Designing a minibinder for Ribonuclease Z

The binder covers a largely helical surface near the C-terminal end of this Flavobacteriia Ribonuclease Z sequence, along with a neighbouring strand and loops. The surface mixes hydrophobic side chains with many acidic ones. All structures and outcomes here are computed, and no binder has been made or measured.

Target: MIIEKTDIATVIRNEKLSILDFFSNFSKNYAKFKNENLILDFSKSKGVDKENILLFLPIVKQHKNNGRSIVIILNEIEADNFPDEIIVVPTLVEGIDIIEMENIERDLGF

Starting binder: MTQEEIIRILAKFLARQEERRDDASPSVRRYFRRFLKRNRKIFEELGRRDPGLRPALDALFRAIDRA

Backbone model:
């Protein structure tokens, strides 16, 4: 996992792991990230399907309950039939835009 | 968060939707529509307090409603 911290989010990139191995590593380390906005960047990942992404649903729900955003970058799968909690966008730029919108929403709602 | 910052971010989204037209991500479009819908009252209040924002907000809602 390649980790890059930015002003609005921590970007966690997968280049070499299977999604299952990435999920296992991310889950074991999740406590380190629980209070940050997160972008999980799978744009270089191979063999990613809907079932792989659905593995993240419990952590995504937990992260949203912590009051923080989590967005997945994947340019090969349309996200029409994912649960509303799972946000998949094709590019990092769009992922950043989603997080900025959610930061606005948190400010407006509180 | 300032009204200018909100409008700047929404304008960026509109510009990206226009640029990506036929290739636009359905998940981004769905998220944007849901975001505007669940915060509609707040955006309407902003347009009432700052009439200069109203045309941009109206255009945004029309663009999303067309999809």
């Amino acid at each position: 996992m390649i980790i890059e911290k930015t002003d609005i989010a921590t970007v966690i990139r997968n280049e070499k792991l299977s999604i299952l191995d990435f999920f296992s590593n991310f889950s074991k380390n999740y406590a380190k990230f629980k209070n940050e906005n997160l972008i999980l960047d799978f744009s270089k990942s191979k063999g990613v399907d809907k079932e792989n992404i659905l593995l993240f649903l419990p952590i995504v729900k937990q992260h949203k309950n912590n009051g923080r955003s989590i967005v997945i970058i994947l340019n090969e799968i349309e996200a029409d039939n994912f649960p509303d909690e799972i946000i998949v966008v094709p590019t990092l730029v769009e992922g950043i835009d989603i997080i900025e919108m959610e930061n606005i929403e948190r400010d407006l709602g509180f | 968060m300032t009204q200018e910052e909100i409008i700047r971010i929404l304008a960026k989204f509109l510009a990206r939707q226009e640029e990506r037209r036929d290739d636009a991500s359905p998940s981004v479009r769905r998220y944007f529509r849901r975001f505007l819908k669940r915060n509609r009252k707040i955006f309407e209040e902003l347009g009432r307090r700052d009439p200069g924002l109203r045309p941009a907000l109206d255009a945004l809602f029309r663009a999303i409603d067309r999809a």

The binder's first two helices lie across the target's hydrophobic I98, M101, I104 and L108, which sit among the acidic E94, D97, E100, E102, E105 and D107. Substitutions always refer to the binder. Each mutant is compared with its parent, the best design up to that point.

What does V28F + D50N do to the starting binder?

Result: The modelled interface improves, and this mutant becomes the parent. Early in binder helix 2, V28 rests against the target's V89 and E94. The larger phenylalanine leaves V89 and spans E94, D97, I98 and M101, plausibly burying more hydrophobic surface. Loop position 50 makes no lasting contact in either form, so F28 is the likelier cause, though the two are not tested separately.

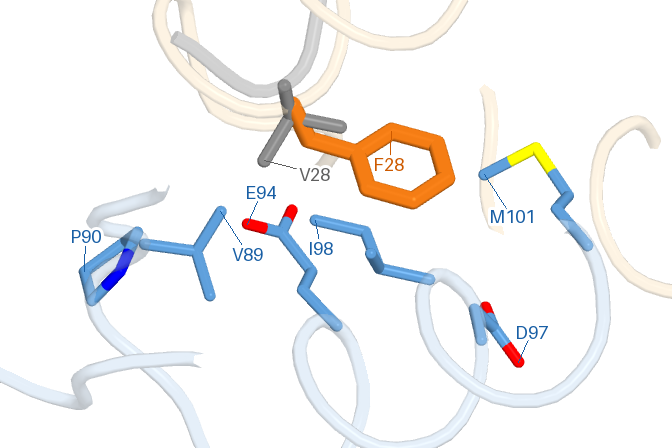
V28F beside target V89, P90, E94, D97, I98 and M101, with the old side chain gray, the new one orange and target residues blue. In every panel, a dashed line is a polar contact in that particular model; a bond that most other predictions lack is treated as absent in the text.

How does F13L + D23G compare?

Result: The modelled interface holds about level, and the parent stays. In binder helix 1, leucine covers the target's D97 and M101 as phenylalanine does, suggesting that a ring is unnecessary here. The binder's loop residue D23 only grazes target E94, so glycine gives up little.

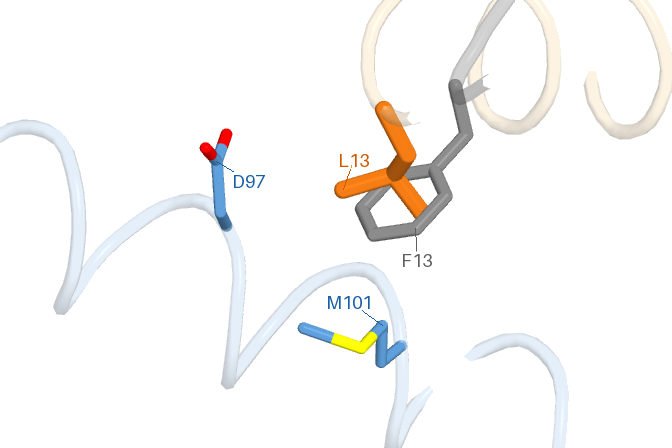
F13L with target D97 and M101.

What happens with R20M + Y31F?

Result: The modelled interface deteriorates. Uncharged methionine cannot keep the salt bridge from R20, in binder helix 1, to target D97. In helix 2, F31 still lies against the target's I87, I98, M101 and E102, but lacks the hydroxyl that hydrogen-bonds to E102. Either polar loss could contribute.

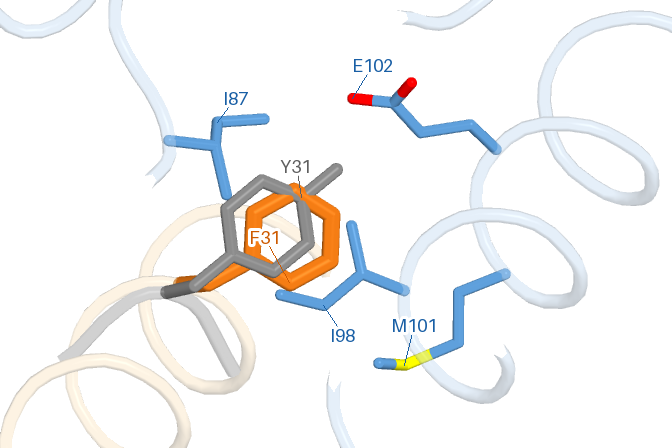
Y31F with target I87, I98, M101 and E102.

What is the effect of R16Q + F28L?

Result: This pair also makes the modelled interface deteriorate. R16, in binder helix 1, forms salt bridges with target D97 and E100, whereas neutral glutamine finds no stable partner. L28 keeps the target's E94 and I98 but loses D97 and M101. Both charge pairing and hydrophobic coverage shrink.

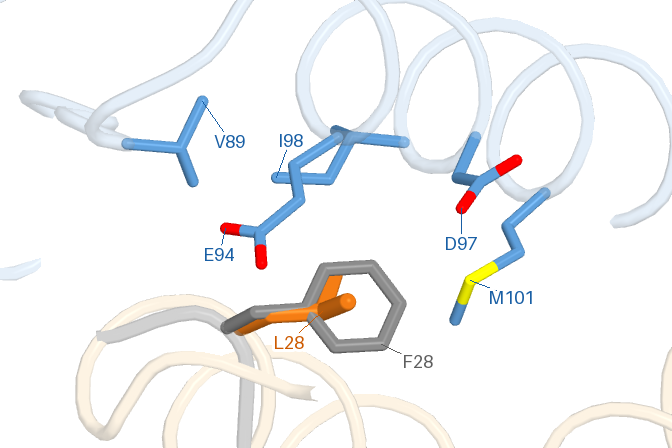
F28L with target V89, E94, D97, I98 and M101.

How does the binder respond to Q17I + F28E?

Result: The modelled interface deteriorates, and the binder sits differently on the target. Isoleucine in helix 1 cannot make Q17's hydrogen bond to target D97, and E28 has none of the phenylalanine's contacts. A carboxylate is probably a poor match for a hydrophobic patch flanked by the target's acidic E94 and D97.

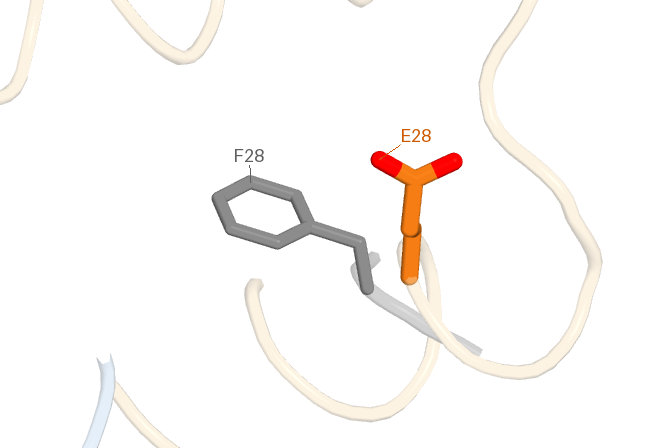
F28E, with the old binder overlaid on the new pose and no target residue near enough to draw.

What about M1H + F28S?

Result: Again the modelled interface deteriorates and the binder shifts position. At its N-terminus, histidine lies against target N103 and I104 and hydrogen-bonds to D107, which methionine only skims. The small, polar S28, however, gives up the ring's whole patch and just brushes target P90. That loss may outweigh the new terminal contacts.

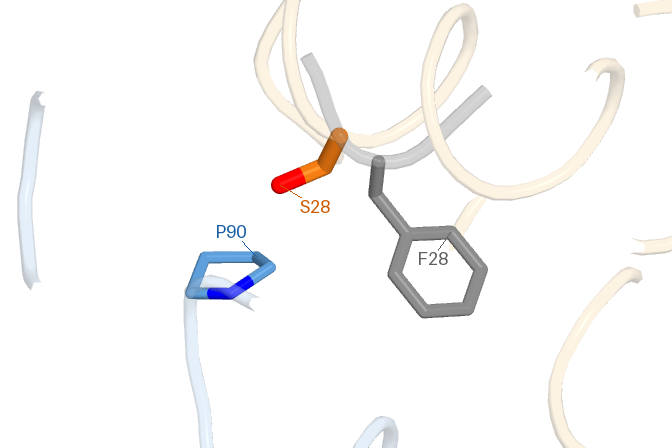
F28S near target P90, with the old binder overlaid on the new pose.

What does F13L + Y31Q bring?

Result: The modelled interface improves greatly, making this the new parent. L13 touches target D97, E100 and M101, and the binder's M1 gains a backbone hydrogen bond to D107. Q31 keeps the target's I87 and I98 but drops M101 and E102, hydrogen bond included.

F13L changes little when paired with D23G, which points toward Y31Q or the combination. A slimmer, flexible side chain may let the helices settle better, but the contacts alone do not explain so large a gain.

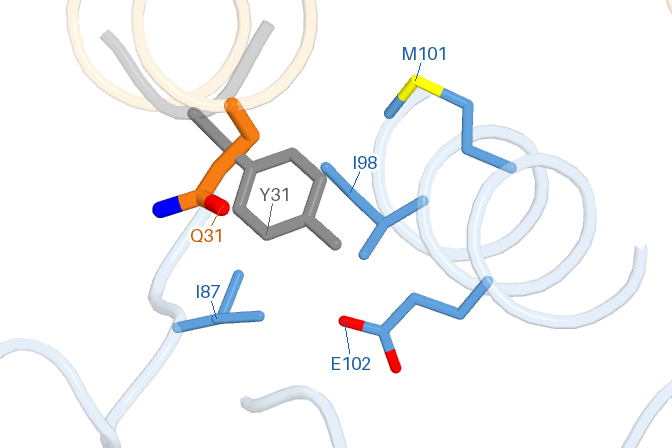
Y31Q with target I87, I98, M101 and E102.

How does M1P + L36V fare against this parent?

Result: The modelled interface deteriorates sharply. The binder's M1 lies along target N103, I104 and D107, with a backbone hydrogen bond to D107. Proline, short and rigid, still touches D107 but loses the rest. Position 36 in helix 2 has no persistent target contact, so any effect of valine, which generally suits helices less than leucine, is probably indirect.

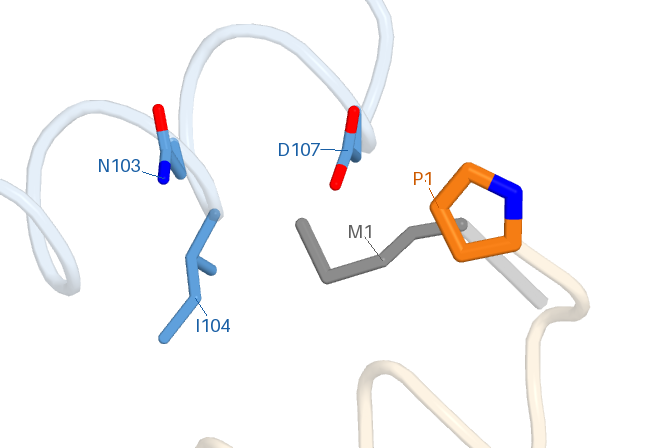
M1P with target N103, I104 and D107.

What changes with I9R + F61L?

Result: The modelled interface is essentially unchanged, so neither substitution is kept. In binder helix 1, I9 touches target E100 and I104. Arginine retains I104 and forms salt bridges with E100 and D107, but the binder's M1 loses its hold on N103 and D107, perhaps cancelling the benefit. Position 61 in helix 3 stays off the interface.

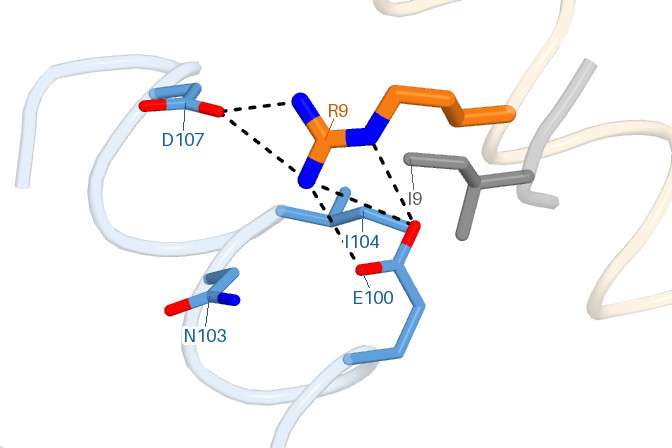
I9R with target E100, N103, I104 and D107.

What comes of Q17I + A24L?

Result: Here the modelled interface deteriorates. In this parent Q17 has no regular target partner, and isoleucine only skims the target's D97 and M101. Loop position 24 grazes target E94 as either alanine or leucine. The added hydrophobic bulk thus appears to bury little, while the binder's M1 loses its hydrogen bond to D107.

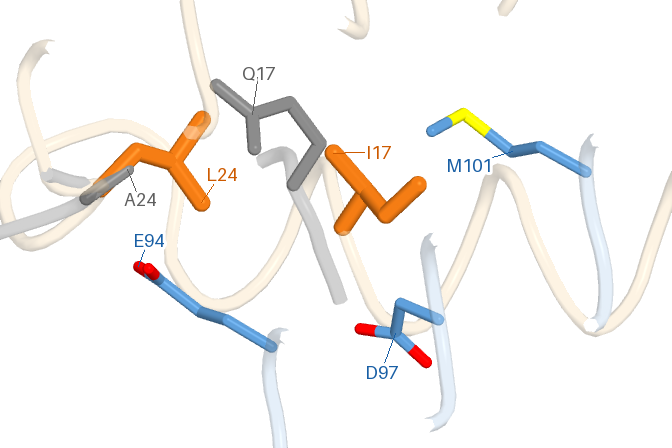
A24L and Q17I with target E94, D97 and M101.

And L10M + K12Y, both in helix 1?

Result: A steep deterioration of the modelled interface follows. K12 forms a salt bridge with target E100, which uncharged tyrosine hardly reaches. L10's faint contact with target I104 disappears with methionine, and the binder's I6 also leaves I104. The lost charge pair is a plausible cause, although L10M may share responsibility.

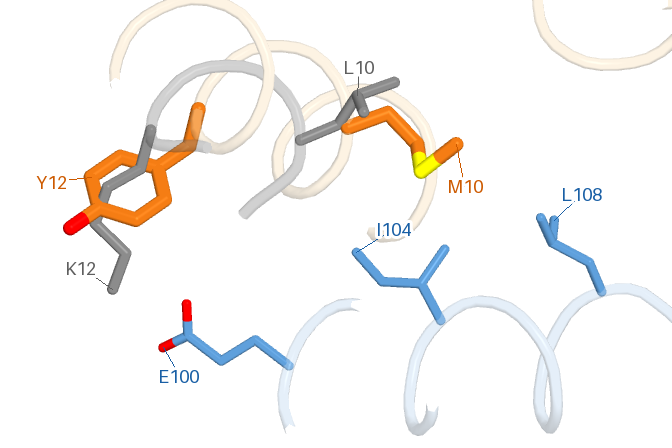
K12Y and L10M with target E100, I104 and L108.

What follows from F32V + F43Y in helix 2?

Result: The modelled interface deteriorates markedly. V32 still meets target M101 but offers less surface than phenylalanine, and the binder's F28 loses M101 too. F43 rests on target L108, whereas tyrosine does not stay in contact, possibly because its hydroxyl is awkward to bury. Both substitutions disturb the hydrophobic face of this helix.

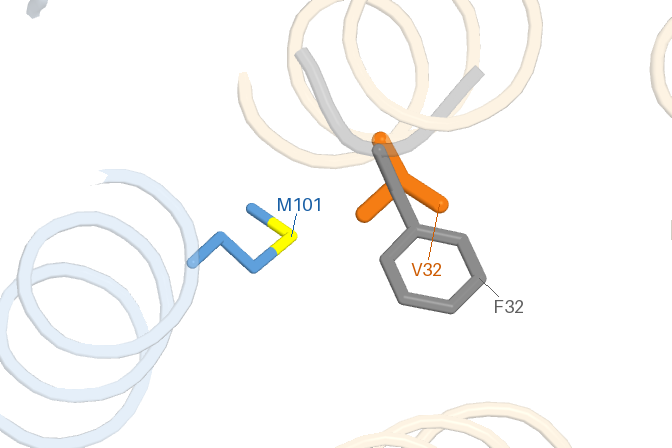
F32V with target M101.

Where does I6Y + F28V lead?

Result: The modelled interface deteriorates severely, and the binder cannot be placed reliably, so its new contacts are unknown. In the parent, I6 in helix 1 sits against target I104, where tyrosine may be too bulky. Valine at 28 undoes the earlier enlargement and probably covers less of the target's I98 and M101.

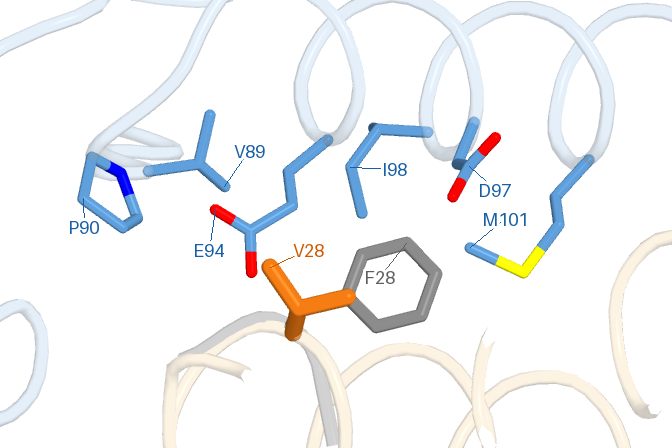
F28V with target V89, P90, E94, D97, I98 and M101.

How does A24L + F28M perform?

Result: With this pair, the modelled interface deteriorates. M28 reaches the same target residues as phenylalanine, E94, D97, I98 and M101, and L24 remains marginal beside E94. These contacts do not account for the decline. A rigid, flat ring may fit better than a flexible chain, but A24L also appears in an earlier losing mutant.

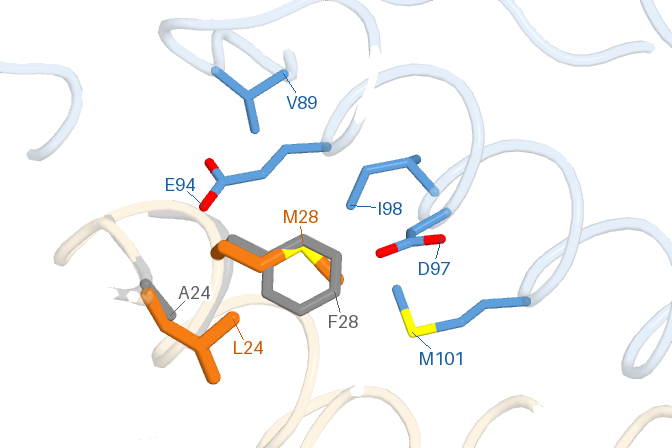
F28M and A24L with target V89, E94, D97, I98 and M101.

What does R16Y + R34K do?

Result: The modelled interface deteriorates by a wide margin. Y16 still touches target D97, but a hydrogen bond replaces arginine's salt bridge. In helix 2, K34 preserves the salt bridge to target D84. The lost charge at 16 is therefore the stronger suspect, consistent with the mutant carrying R16Q.

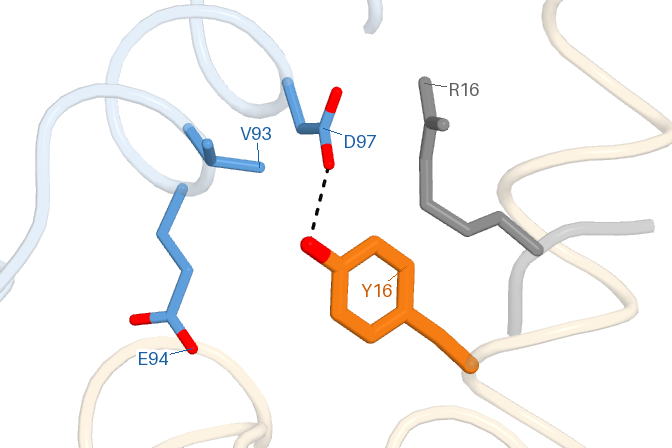
R16Y with target V93, E94 and D97, the old binder overlaid on the new pose.

What is the outcome of L13Y + F28L?

Result: The modelled interface deteriorates. Y13 keeps leucine's partners, adds target I104 and hydrogen-bonds to D97. L28, however, falls short of target M101, as in the earlier F28L mutant, and the binder's M1 loses its hydrogen bond to D107. Tyrosine's extra contacts apparently do not compensate, or its bulk may itself be a burden.

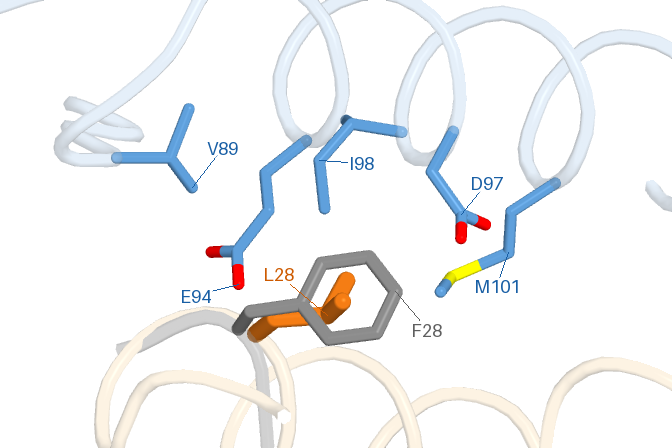
F28L with target V89, E94, D97, I98 and M101.

The best design overall carries F13L + V28F + Y31Q + D50N. Its interface is confidently predicted and greatly improved over the start.

Final binder: MTQEEIIRILAKLLARQEERRDDASPSFRRQFRRFLKRNRKIFEELGRRNPGLRPALDALFRAIDRA

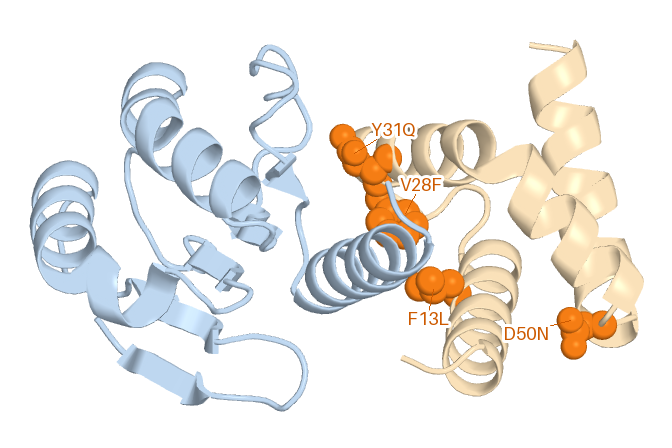
The whole final complex, with the target pale blue, the binder pale orange and side chains that differ from the start as orange spheres.

The predictions favor a binder that covers this target's hydrophobic stripe and meets the surrounding acids with positive charge. At binder position 28 they favor phenylalanine, against target I98 and M101. Every mutant that replaces it fares worse, though each carries a second substitution. The binder's L13, F32 and F35 also gather around M101, while I6 and I9 cover I104, and I42 and F43 cover L108. Glutamine at 31, beside target I87 and I98, is favored over tyrosine in combination with L13.

Along the edges, the favored design pairs binder K12 with target E100, R16 and R20 with D97, R34 with D84, and R38 with E105. The binder's M1 adds a backbone hydrogen bond to D107, and S25, S27 and N39 hydrogen-bond to E94, the V88 backbone and E105, respectively.

The predictions argue against small or acidic residues at 28, removing the charges at 12, 16 or 20, disturbing F32 and F43 together, and adding hydrophobic bulk at 17 and 24. Extra salt bridges or hydrogen bonds are not enough by themselves, since mutants that gain them can stay level or decline when other contacts are lost.